Tuning an antibody Fv against bacterial ribosomal protein uL23

The surface this Fv covers on uL23, a protein of the bacterial large ribosomal subunit, is mostly helix and loop, with a hydrophobic patch and several acidic side chains.

Target sequence: MDPYSIIINPVVTEKSTLLQEKGKYTFDVYKSSSKTDIIRAVENVFDVKVDSVNTFNIKGKTRRVGRNLAKRPDKKRAIVTLKSGESIQLFEGT

Starting Fv: VH: QLQLQESGPGLVKPSETLTLTCTVSGGSISTQNYRWVWIRQPPGKGLEWIGHINYAGRTEYNPSLKSRVTVSVDTSKNQFSLKLNSVAATDTALYYCARSALLGLVWAIDIWGQGTLVTVSS VL: QSALTQPASVSGSPGQSITISCTGTSSDGVSMNSLSWYQQHPGKAPELMIYKVSIRASGVSDRFSGSKSGNTASLTISGLQAEDEADYYCSSNLDNKRTVFGGGTKLTVL

Co-folded model of the target and the binder:
């Protein structure tokens, strides 16, 4: 499977930024991807070695916008732990 | 701005080892999110990827050349190098060093050296 | 043998639009979503024109555009000019680790 189909985007929040100090990186990923798929994708896209991956689903919230209801789609999210000495630079690209 | 310059012999005898060095200026070879790449182009022919090395020393090679090729990095000199063993006339080519960058989560070669011609001849 | 196939040559007259194709095989692990295009003038190093199928590199004229359909990527040059005469290479990732180039296409401006 194409790794650009697996990794959708990095998740950068105050919580996920603190996890980066522990070598943990958070991504939104393709809903049906396995942990093995995610490991391979992160290693190949970022040229790193992965120690482990934890995945979980995030249910979309329903919101009222004027007279309409809008539901955000459910997401799959991964917290990727890198092997010691590995890091990912998510800021600026160049 | 970052620049790449190939150096090495222009003439190599058959069965010997070709060694080329690429000097990186205007930036650090140790920067993350880059791959340091060797590519060659035989006269009048197309581009052939040889291999690359990243900041952590991890390499990937063209399977057709893998048994003969080594790419290495010397961070103290801000250089990376190509060794190609047991050369033959078919290894005559213009050799480029290049930088591949992670652009929008895809790898693409954004900076190329000028190239250096290597002729394999007795 | 390359996993990316390009025509050997294409030609066009000034002011016309031309398209250069690049066809891959998904069974070979070629990523069509990471397809890039390079321009090489005679005696010069290649330059990145397009990456990620359709994103122009900095400084590249909007006369150059990229697209794909299925396993075929296309580079389109509109308003063809004499300076566009060059060799054009597509490139992508094989198995998400290795780089592969197409065989190259010589563009002649008539």
């Amino acid at each position: 499977m194409d790794p650009y189909s697996i990794i959708i985007n990095p998740v950068v929040t105050e919580k996920s930024t603190l996890l980066q100090e522990k070598g943990k990186y958070t991504f939104d990923v393709y809903k049906s991807s396995s942990k093995t798929d995610i490991i391979r994708a992160v290693e190949n896209v970022f040229d790193v070695k992965v120690d482990s991956v934890n995945t979980f689903n995030i249910k979309g919230k329903t919101r009222r916008v004027g007279r309409n209801l809008a539901k955000r789609p459910d997401k799959k999210r991964a917290i990727v732990t890198l092997k010691s000495g590995e890091s990912i630079q998510l800021f600026e690209g160049t | 701005q970052l620049q790449l310059q190939e150096s090495g012999p222009g003439l190599v005898k058959p069965s010997e080892t070709l060694t080329l060095t690429c000097t990186v200026s205007g930036g650090s070879i140790s920067t993350q999110n880059y791959r340091w790449v060797w590519i060659r182009q035989p006269p009048g022919k197309g581009l052939e990827w040889i291999g690359h090395i990243n900041y952590a020393g991890r390499t990937e090679y063209n399977p057709s050349l893998k048994s003969r090729v080594t790419v290495s990095v010397d961070t103290s000199k801000n250089q990376f190098s190509l060794k190609l063993n047991s050369v033959a006339a078919t290894d005559t080519a213009l050799y480029y060093c290049a930088r591949s960058a992670l652009l929008g989560l895809v790898w693409a070669i954004d900076i190329w050296g000028q190239g250096t011609l290597v002729t394999v001849s007795s | 043998q390359s996993a990316l196939t390009q025509p050997a040559s294409v030609s066009g007259s000034p002011g016309q639009s031309i398209t250069i194709s690049c066809t891959g095989t998904s069974s070979d692990g070629v990523s069509m979503n990471s397809l890039s295009w390079y321009q090489q003038h005679p005696g010069k190093a290649p330059e990145l024109m397009i990456y990620k199928v359709s994103i122009r590199a900095s400084g590249v004229s909007d006369r150059f555009s990229g697209s794909k359909s299925g396993n075929t990527a296309s580079l389109t040059i509109s308003g063809l000019q004499a300076e566009d005469e060059a060799d054009y290479y597509c490139s992508s990732n094989l198995d998400n680790k290795r780089t592969v180039f197409g065989g190259g296409t010589k563009l002649t401006v008539l």

Nothing here rests on measurement, as every structure and effect is predicted. HC and LC mark the binder's heavy and light chains, and numbering runs sequentially along each chain shown. Each step is compared with the reference, meaning the best design so far.

At the start, HC Leu102, Leu105, Val106 and Trp107 cover target Tyr4, Val45 and Phe46. HC Arg35 and Arg58 form salt bridges with target Asp47 and Glu86 respectively, while the LC meets target Asp2, Pro3, Tyr4 and Asn44.

Introduced into CDR-H1, HC p.Tyr34Phe is predicted to be a neutral change for binding. Neither ring keeps a lasting contact with the target, and the hydroxyl appears dispensable. The starting design remains the reference.

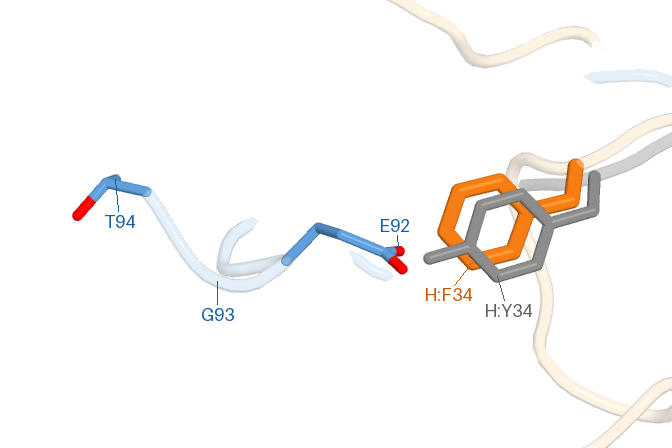
HC p.Tyr34Phe, with the old side chain in gray, the new one in orange, and target Glu92, Gly93 and Thr94 in blue. Here and below, any dashes link polar atoms that lie close in one sampled model; the text counts only contacts that most of the models share.

After HC p.Leu105Val in CDR-H3, the binder is expected to hold the target more loosely than the reference does. Leucine rests against target Phe46, whereas the valine variant cannot be placed reliably. The shorter side chain may fail to reach that ring, and leucine stays.

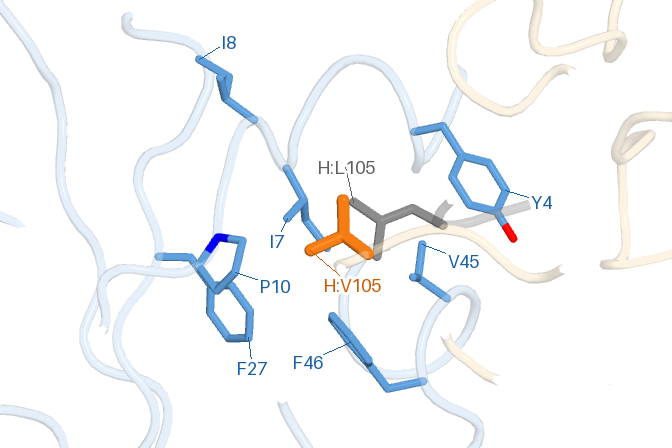
HC p.Leu105Val with target Tyr4, Ile7, Val45 and Phe46.

Introducing LC p.Ser31Arg into CDR-L1 keeps predicted affinity about level. Serine hydrogen-bonds to target Asp2; arginine instead lies against target Tyr4 and bonds to its backbone. Meanwhile HC Val106 and LC Ser34 lose that tyrosine, and LC Asn96 loses target Pro3. Gains and losses seem to cancel, and the mutation is not kept.

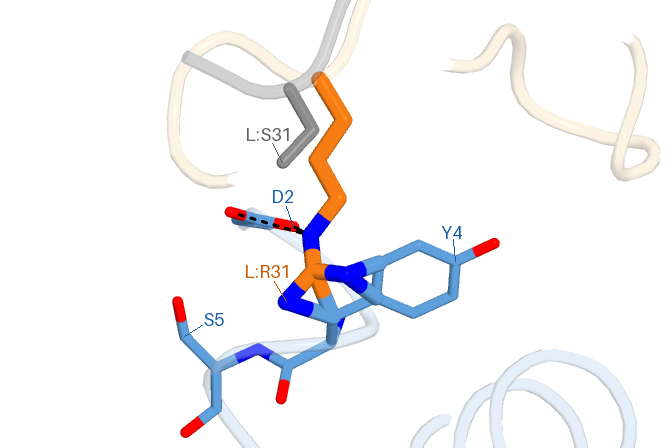
LC p.Ser31Arg with target Asp2, Tyr4 and Ser5.

I'd call HC p.Tyr55Leu, in CDR-H2, neutral for predicted binding. Tyrosine only grazes target Asp47, Val48, Glu86 and Ser87, and leucine makes no consistent contact, so there is apparently little to lose. HC Arg58 also comes close to the like charge of target Lys49. The reference is unchanged.

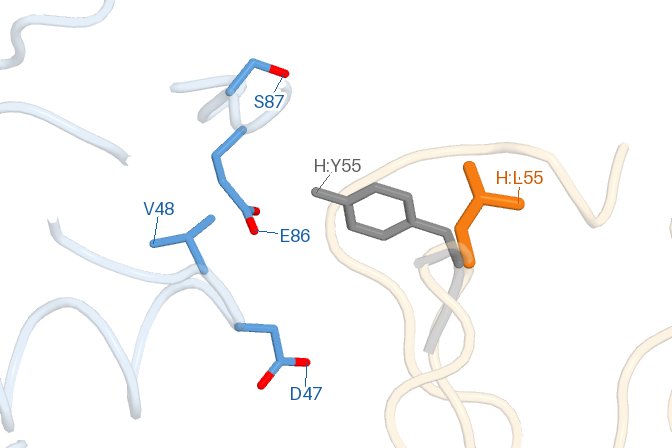
HC p.Tyr55Leu with target Asp47, Val48, Glu86 and Ser87.

In this binder, HC p.Tyr34Leu is a predicted setback and is left behind. The tyrosine has no stable target contact and the leucine variant yields no trustworthy complex, so contacts don't explain the result. Since phenylalanine is tolerated here, I suspect an aromatic ring helps support the loop.

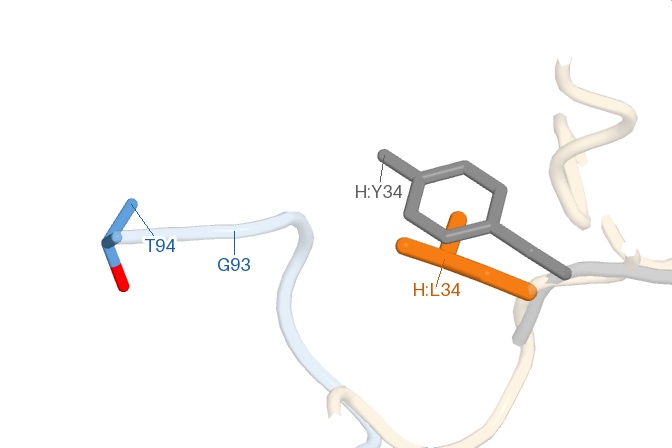
HC p.Tyr34Leu with target Gly93 and Thr94.

With HC p.Tyr55His, the modelled binder grips the target more tightly than the reference does. Of the target residues that tyrosine skims, histidine brushes only Asp47. The gains lie elsewhere: HC Leu105 adds packing against target Val45, and HC Gln32 settles against target Ile88 while moving its hydrogen bond with target Ser87 to that residue's backbone. A smaller flat ring may let the Fv seat better. This becomes the reference.

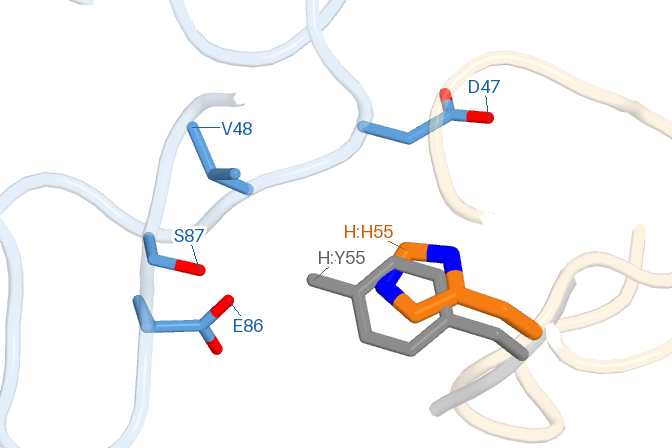
HC p.Tyr55His with target Asp47, Val48, Glu86 and Ser87.

Putting LC p.Ser34Arg into CDR-L1 lowers computed affinity. Serine sits against target Tyr4, whereas arginine hydrogen-bonds to its backbone. LC Asn96 gains packing there, but HC Gln32 loses target Ile88 and its bond to the Gln89 backbone, and HC Asn54 loses its bond to target Asp47. The extra bulk probably disturbs the fit across the interface, so serine stays.

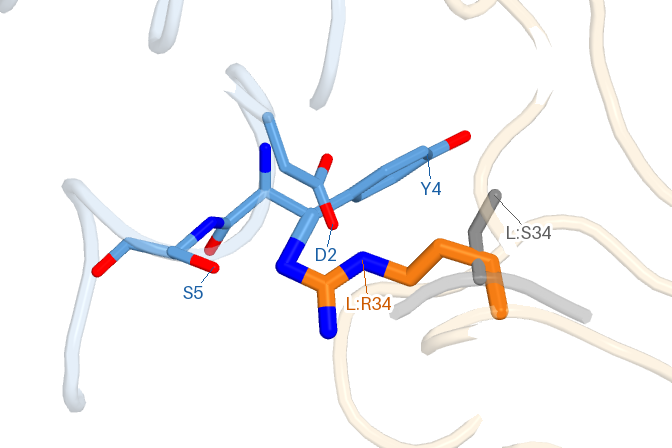
LC p.Ser34Arg with target Asp2, Tyr4 and Ser5.

I'd rate LC p.Ser31Asp a loser for predicted binding, by a wide margin. Serine's hydrogen-bond partner is target Asp2, and the variant has no dependable pose to inspect. Repulsion between the carboxylates is a reasonable guess, consistent with arginine being tolerated here. The reference stands.

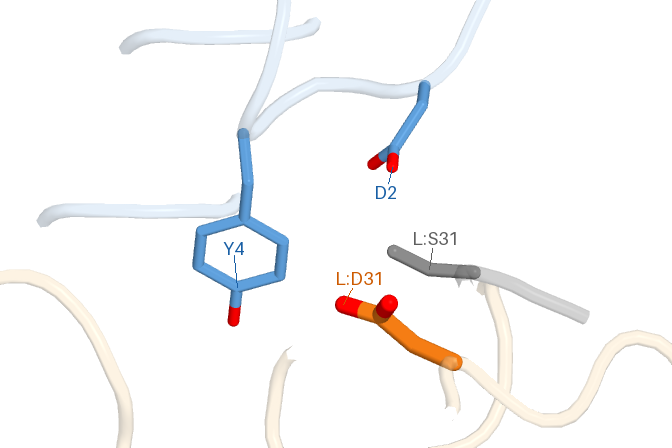
LC p.Ser31Asp with target Asp2 and Tyr4.

Introduced into CDR-H3, HC p.Trp107Ile is a setback for modelled binding. In the reference, tryptophan spans target Tyr4, Val45 and Asp47 and hydrogen-bonds to the target backbone at Asn44 and Val45. Isoleucine, which is smaller and lacks the indole NH, retains only the Tyr4 packing. HC Gln32 and Asn54 also give up contacts, although Gln32 gains a bond to target Ser87. Tryptophan is retained.

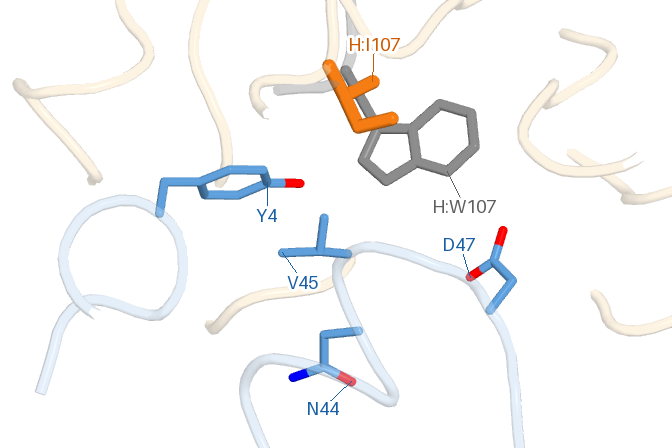
HC p.Trp107Ile with target Tyr4, Asn44, Val45 and Asp47.

After HC p.Leu105Ile, the predicted hold is looser than that of the reference. Leucine nestles against target Val45 and Phe46. Isoleucine keeps Phe46 but trades Val45 for target Tyr4, to which its own backbone also bonds. The Fv moves, and HC Leu102 loses Val45 as well. As with valine, branching next to the backbone seems a poor fit, and the mutation is dropped.

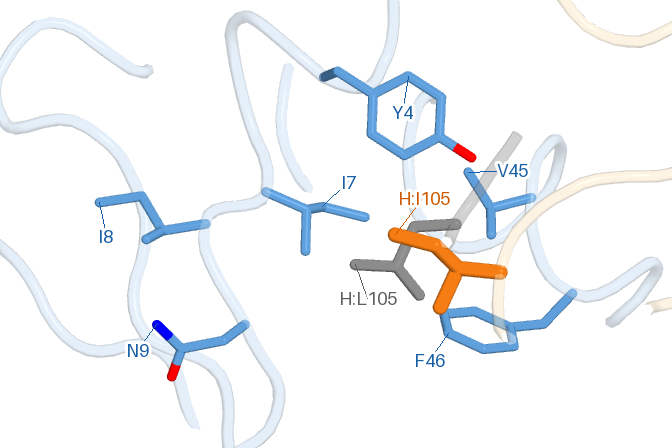
HC p.Leu105Ile with target Tyr4, Ile7, Val45 and Phe46.

Introducing HC p.Gln32Asn into CDR-H1 reduces expected affinity. Glutamine bonds to the target backbone at Ser87 and Gln89 and lies along Ile88 and Gln89. Asparagine manages only a hydrogen bond to Ser87, and HC Leu105 loses target Val45. The same amide, one methylene shorter, apparently lacks the reach, so glutamine stays.

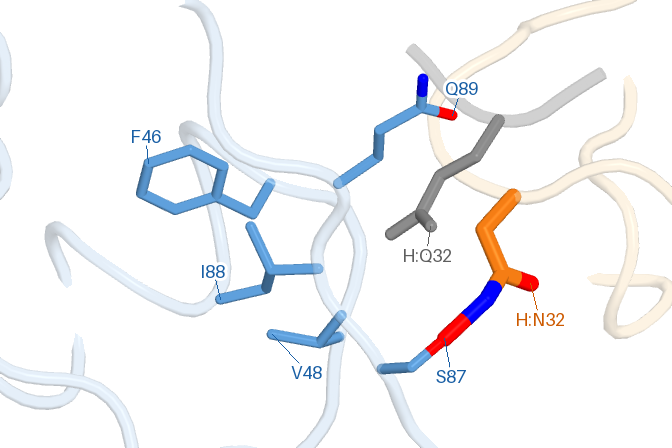
HC p.Gln32Asn with target Ser87, Ile88 and Gln89.

I'd call HC p.Trp107Glu a heavy loser for predicted binding, and it goes no further. No credible bound arrangement emerges for this variant. The likely trouble is that it removes the broad ring covering target Tyr4, Val45 and Asp47 while bringing negative charge toward that aspartate, which would explain why it fares worse than isoleucine.

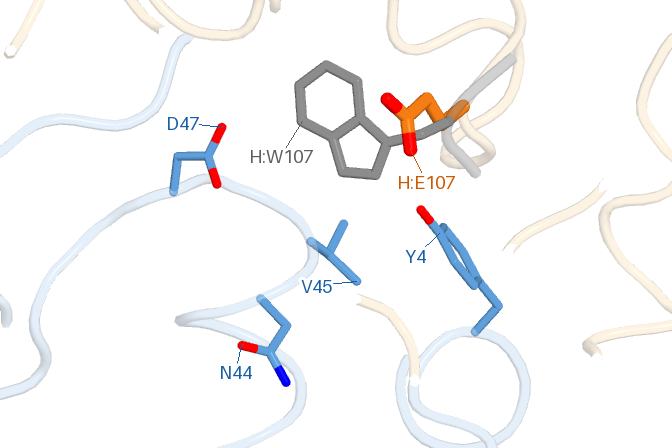
HC p.Trp107Glu with target Tyr4, Asn44, Val45 and Asp47.

Placed in CDR-H2, HC p.Arg58Lys is a computed setback for binding. Arginine pairs with target Glu86, bonds to the backbone of target Asp47 and leans on target Lys49. Lysine sustains none of this, and the binder changes position, with HC Leu102 leaving target Val45. Positive charge alone seems insufficient without the reach and hydrogen bonding of the guanidinium group. Arginine remains.

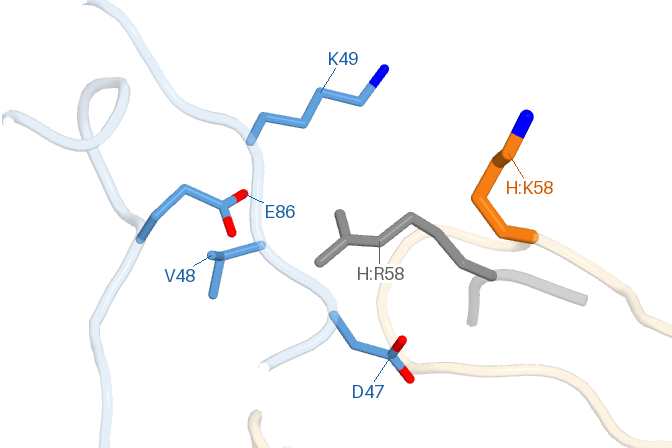
HC p.Arg58Lys with target Asp47, Lys49 and Glu86.

With HC p.Leu105Met, the binder is predicted to hold on less tightly than the reference does. Methionine keeps leucine's partners, target Val45 and Phe46, and adds target Tyr4 and Ile7. However, the Fv sits differently, and HC Gln32 loses target Ile88 and its bonds to the neighbouring backbone. Extra local contact may come at the expense of the overall fit. Leucine is kept.

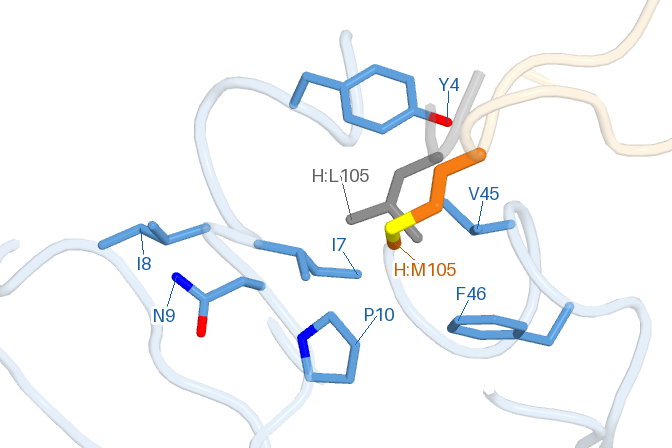
HC p.Leu105Met with target Tyr4, Ile7, Val45 and Phe46.

Introducing HC p.His55Phe raises predicted affinity greatly. Where histidine hardly reaches target Asp47, phenylalanine packs against it. Across the interface, LC Asp95 now meets target Pro3 and bonds through its own backbone to target Asn44, and LC Lys97 bonds to the backbone of target Glu43, though LC Asn96 loses a bond to target Tyr4. Given the tyrosine, leucine and histidine results, I infer that this spot suits a flat, nonpolar ring without a hydroxyl. This is the new reference.

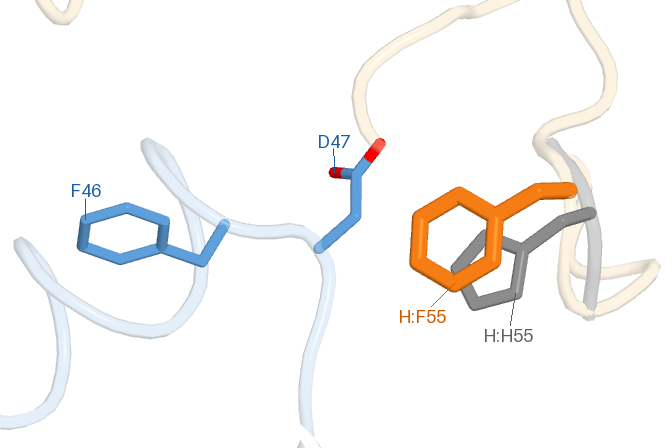
HC p.His55Phe with target Phe46 and Asp47.

I'd call LC p.Asn96Asp, in CDR-L3, a winner for predicted binding. Both side chains make only glancing contact with target Asn44, and LC Lys97 loses its bond to the backbone of target Glu43, so the contacts don't account for the gain. The mutation is carried into the reference.

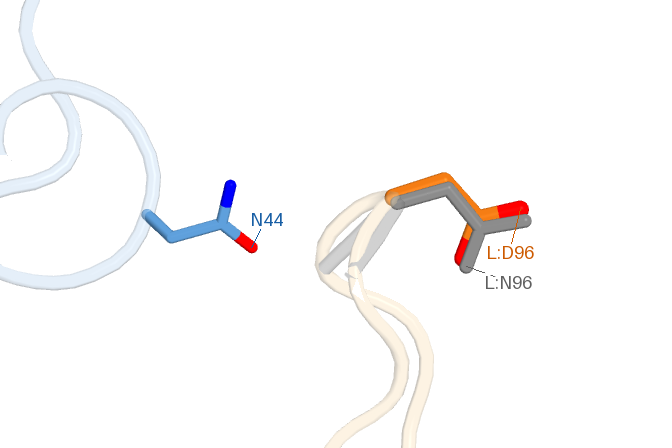
LC p.Asn96Asp with target Asn44.

Introduced into CDR-H3, HC p.Val106Tyr is a large predicted setback. Both residues rest against target Tyr4, and LC Lys97 loses its backbone hydrogen bond to target Asn44. That is little change for so big a drop; the larger ring may crowd the area. Valine stays.

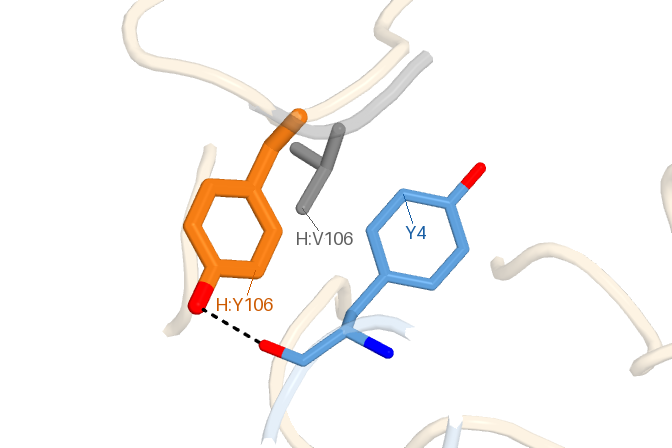
HC p.Val106Tyr with target Tyr4.

After LC p.Asp96His, the binder is expected to hold on far more loosely than the reference does. Aspartate merely brushes target Asn44, while histidine presses against target Pro3, Tyr4 and Asn44 and bonds to the Tyr4 backbone. In exchange, HC Trp107 loses Tyr4, LC Asp95 loses Pro3, and LC Lys97 loses its bond to Asn44. Histidine seems to displace more useful contacts than it supplies, and it is not kept.

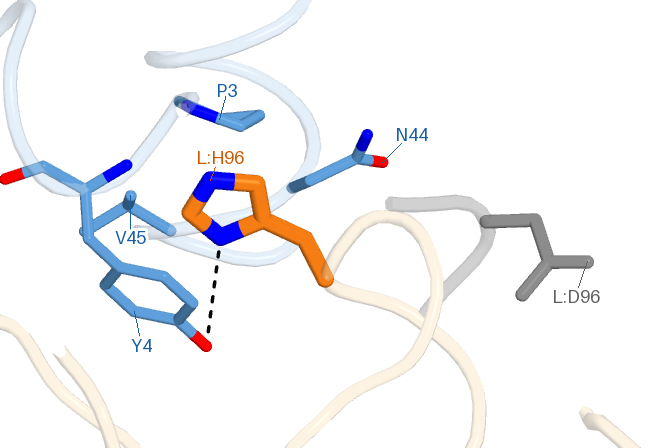
LC p.Asp96His, with the old binder laid onto the new pose, beside target Pro3, Tyr4, Asn44 and Val45.

The best design overall carries HC p.Tyr55Phe, reached by way of histidine, and LC p.Asn96Asp. It is predicted to bind far better than the start, with a confidently modelled interface.

Final Fv: VH: QLQLQESGPGLVKPSETLTLTCTVSGGSISTQNYRWVWIRQPPGKGLEWIGHINFAGRTEYNPSLKSRVTVSVDTSKNQFSLKLNSVAATDTALYYCARSALLGLVWAIDIWGQGTLVTVSS VL: QSALTQPASVSGSPGQSITISCTGTSSDGVSMNSLSWYQQHPGKAPELMIYKVSIRASGVSDRFSGSKSGNTASLTISGLQAEDEADYYCSSNLDDKRTVFGGGTKLTVL

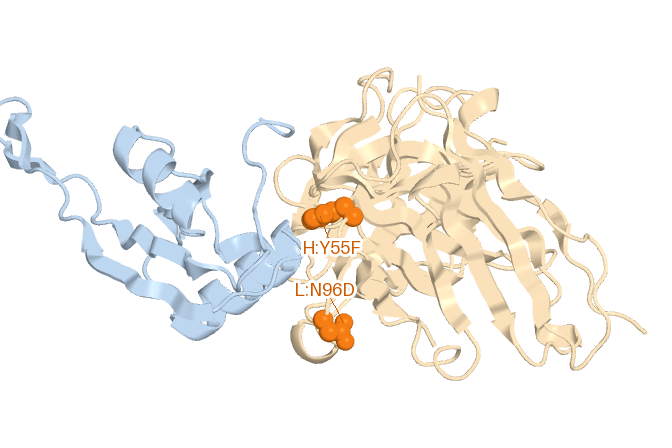
The whole final complex, with the target in pale blue, the binder in pale orange, and the changed side chains HC Phe55 and LC Asp96 as orange spheres.

For this target, the predictions favor a closely fitted hydrophobic CDR-H3 over target Tyr4, Val45 and Phe46. Alongside HC Leu102, that means leucine at HC 105, a compact valine at HC 106, and tryptophan at HC 107 for both packing and hydrogen bonding. Around target Asp47, they favor phenylalanine at HC 55, next to the polar contacts of HC Arg35 and Asn54. Long polar side chains serve the adjoining loop, with HC Arg58 reaching target Glu86 and HC Gln32 reaching the backbone of target Ser87. On the LC, the favored residues are small: serine at 34, aspartate at 96, and serine at 31, where arginine is also tolerated.

The predictions argue against acidic residues at LC 31 or HC 107, which face target aspartates, and against added bulk near target Tyr4 at HC 106, LC 34 or LC 96. They also disfavor losing the ring at HC 34, and even conservative swaps at HC 32, 58 and 105. A side chain that makes more contacts of its own can still lower predicted affinity when contacts elsewhere are lost.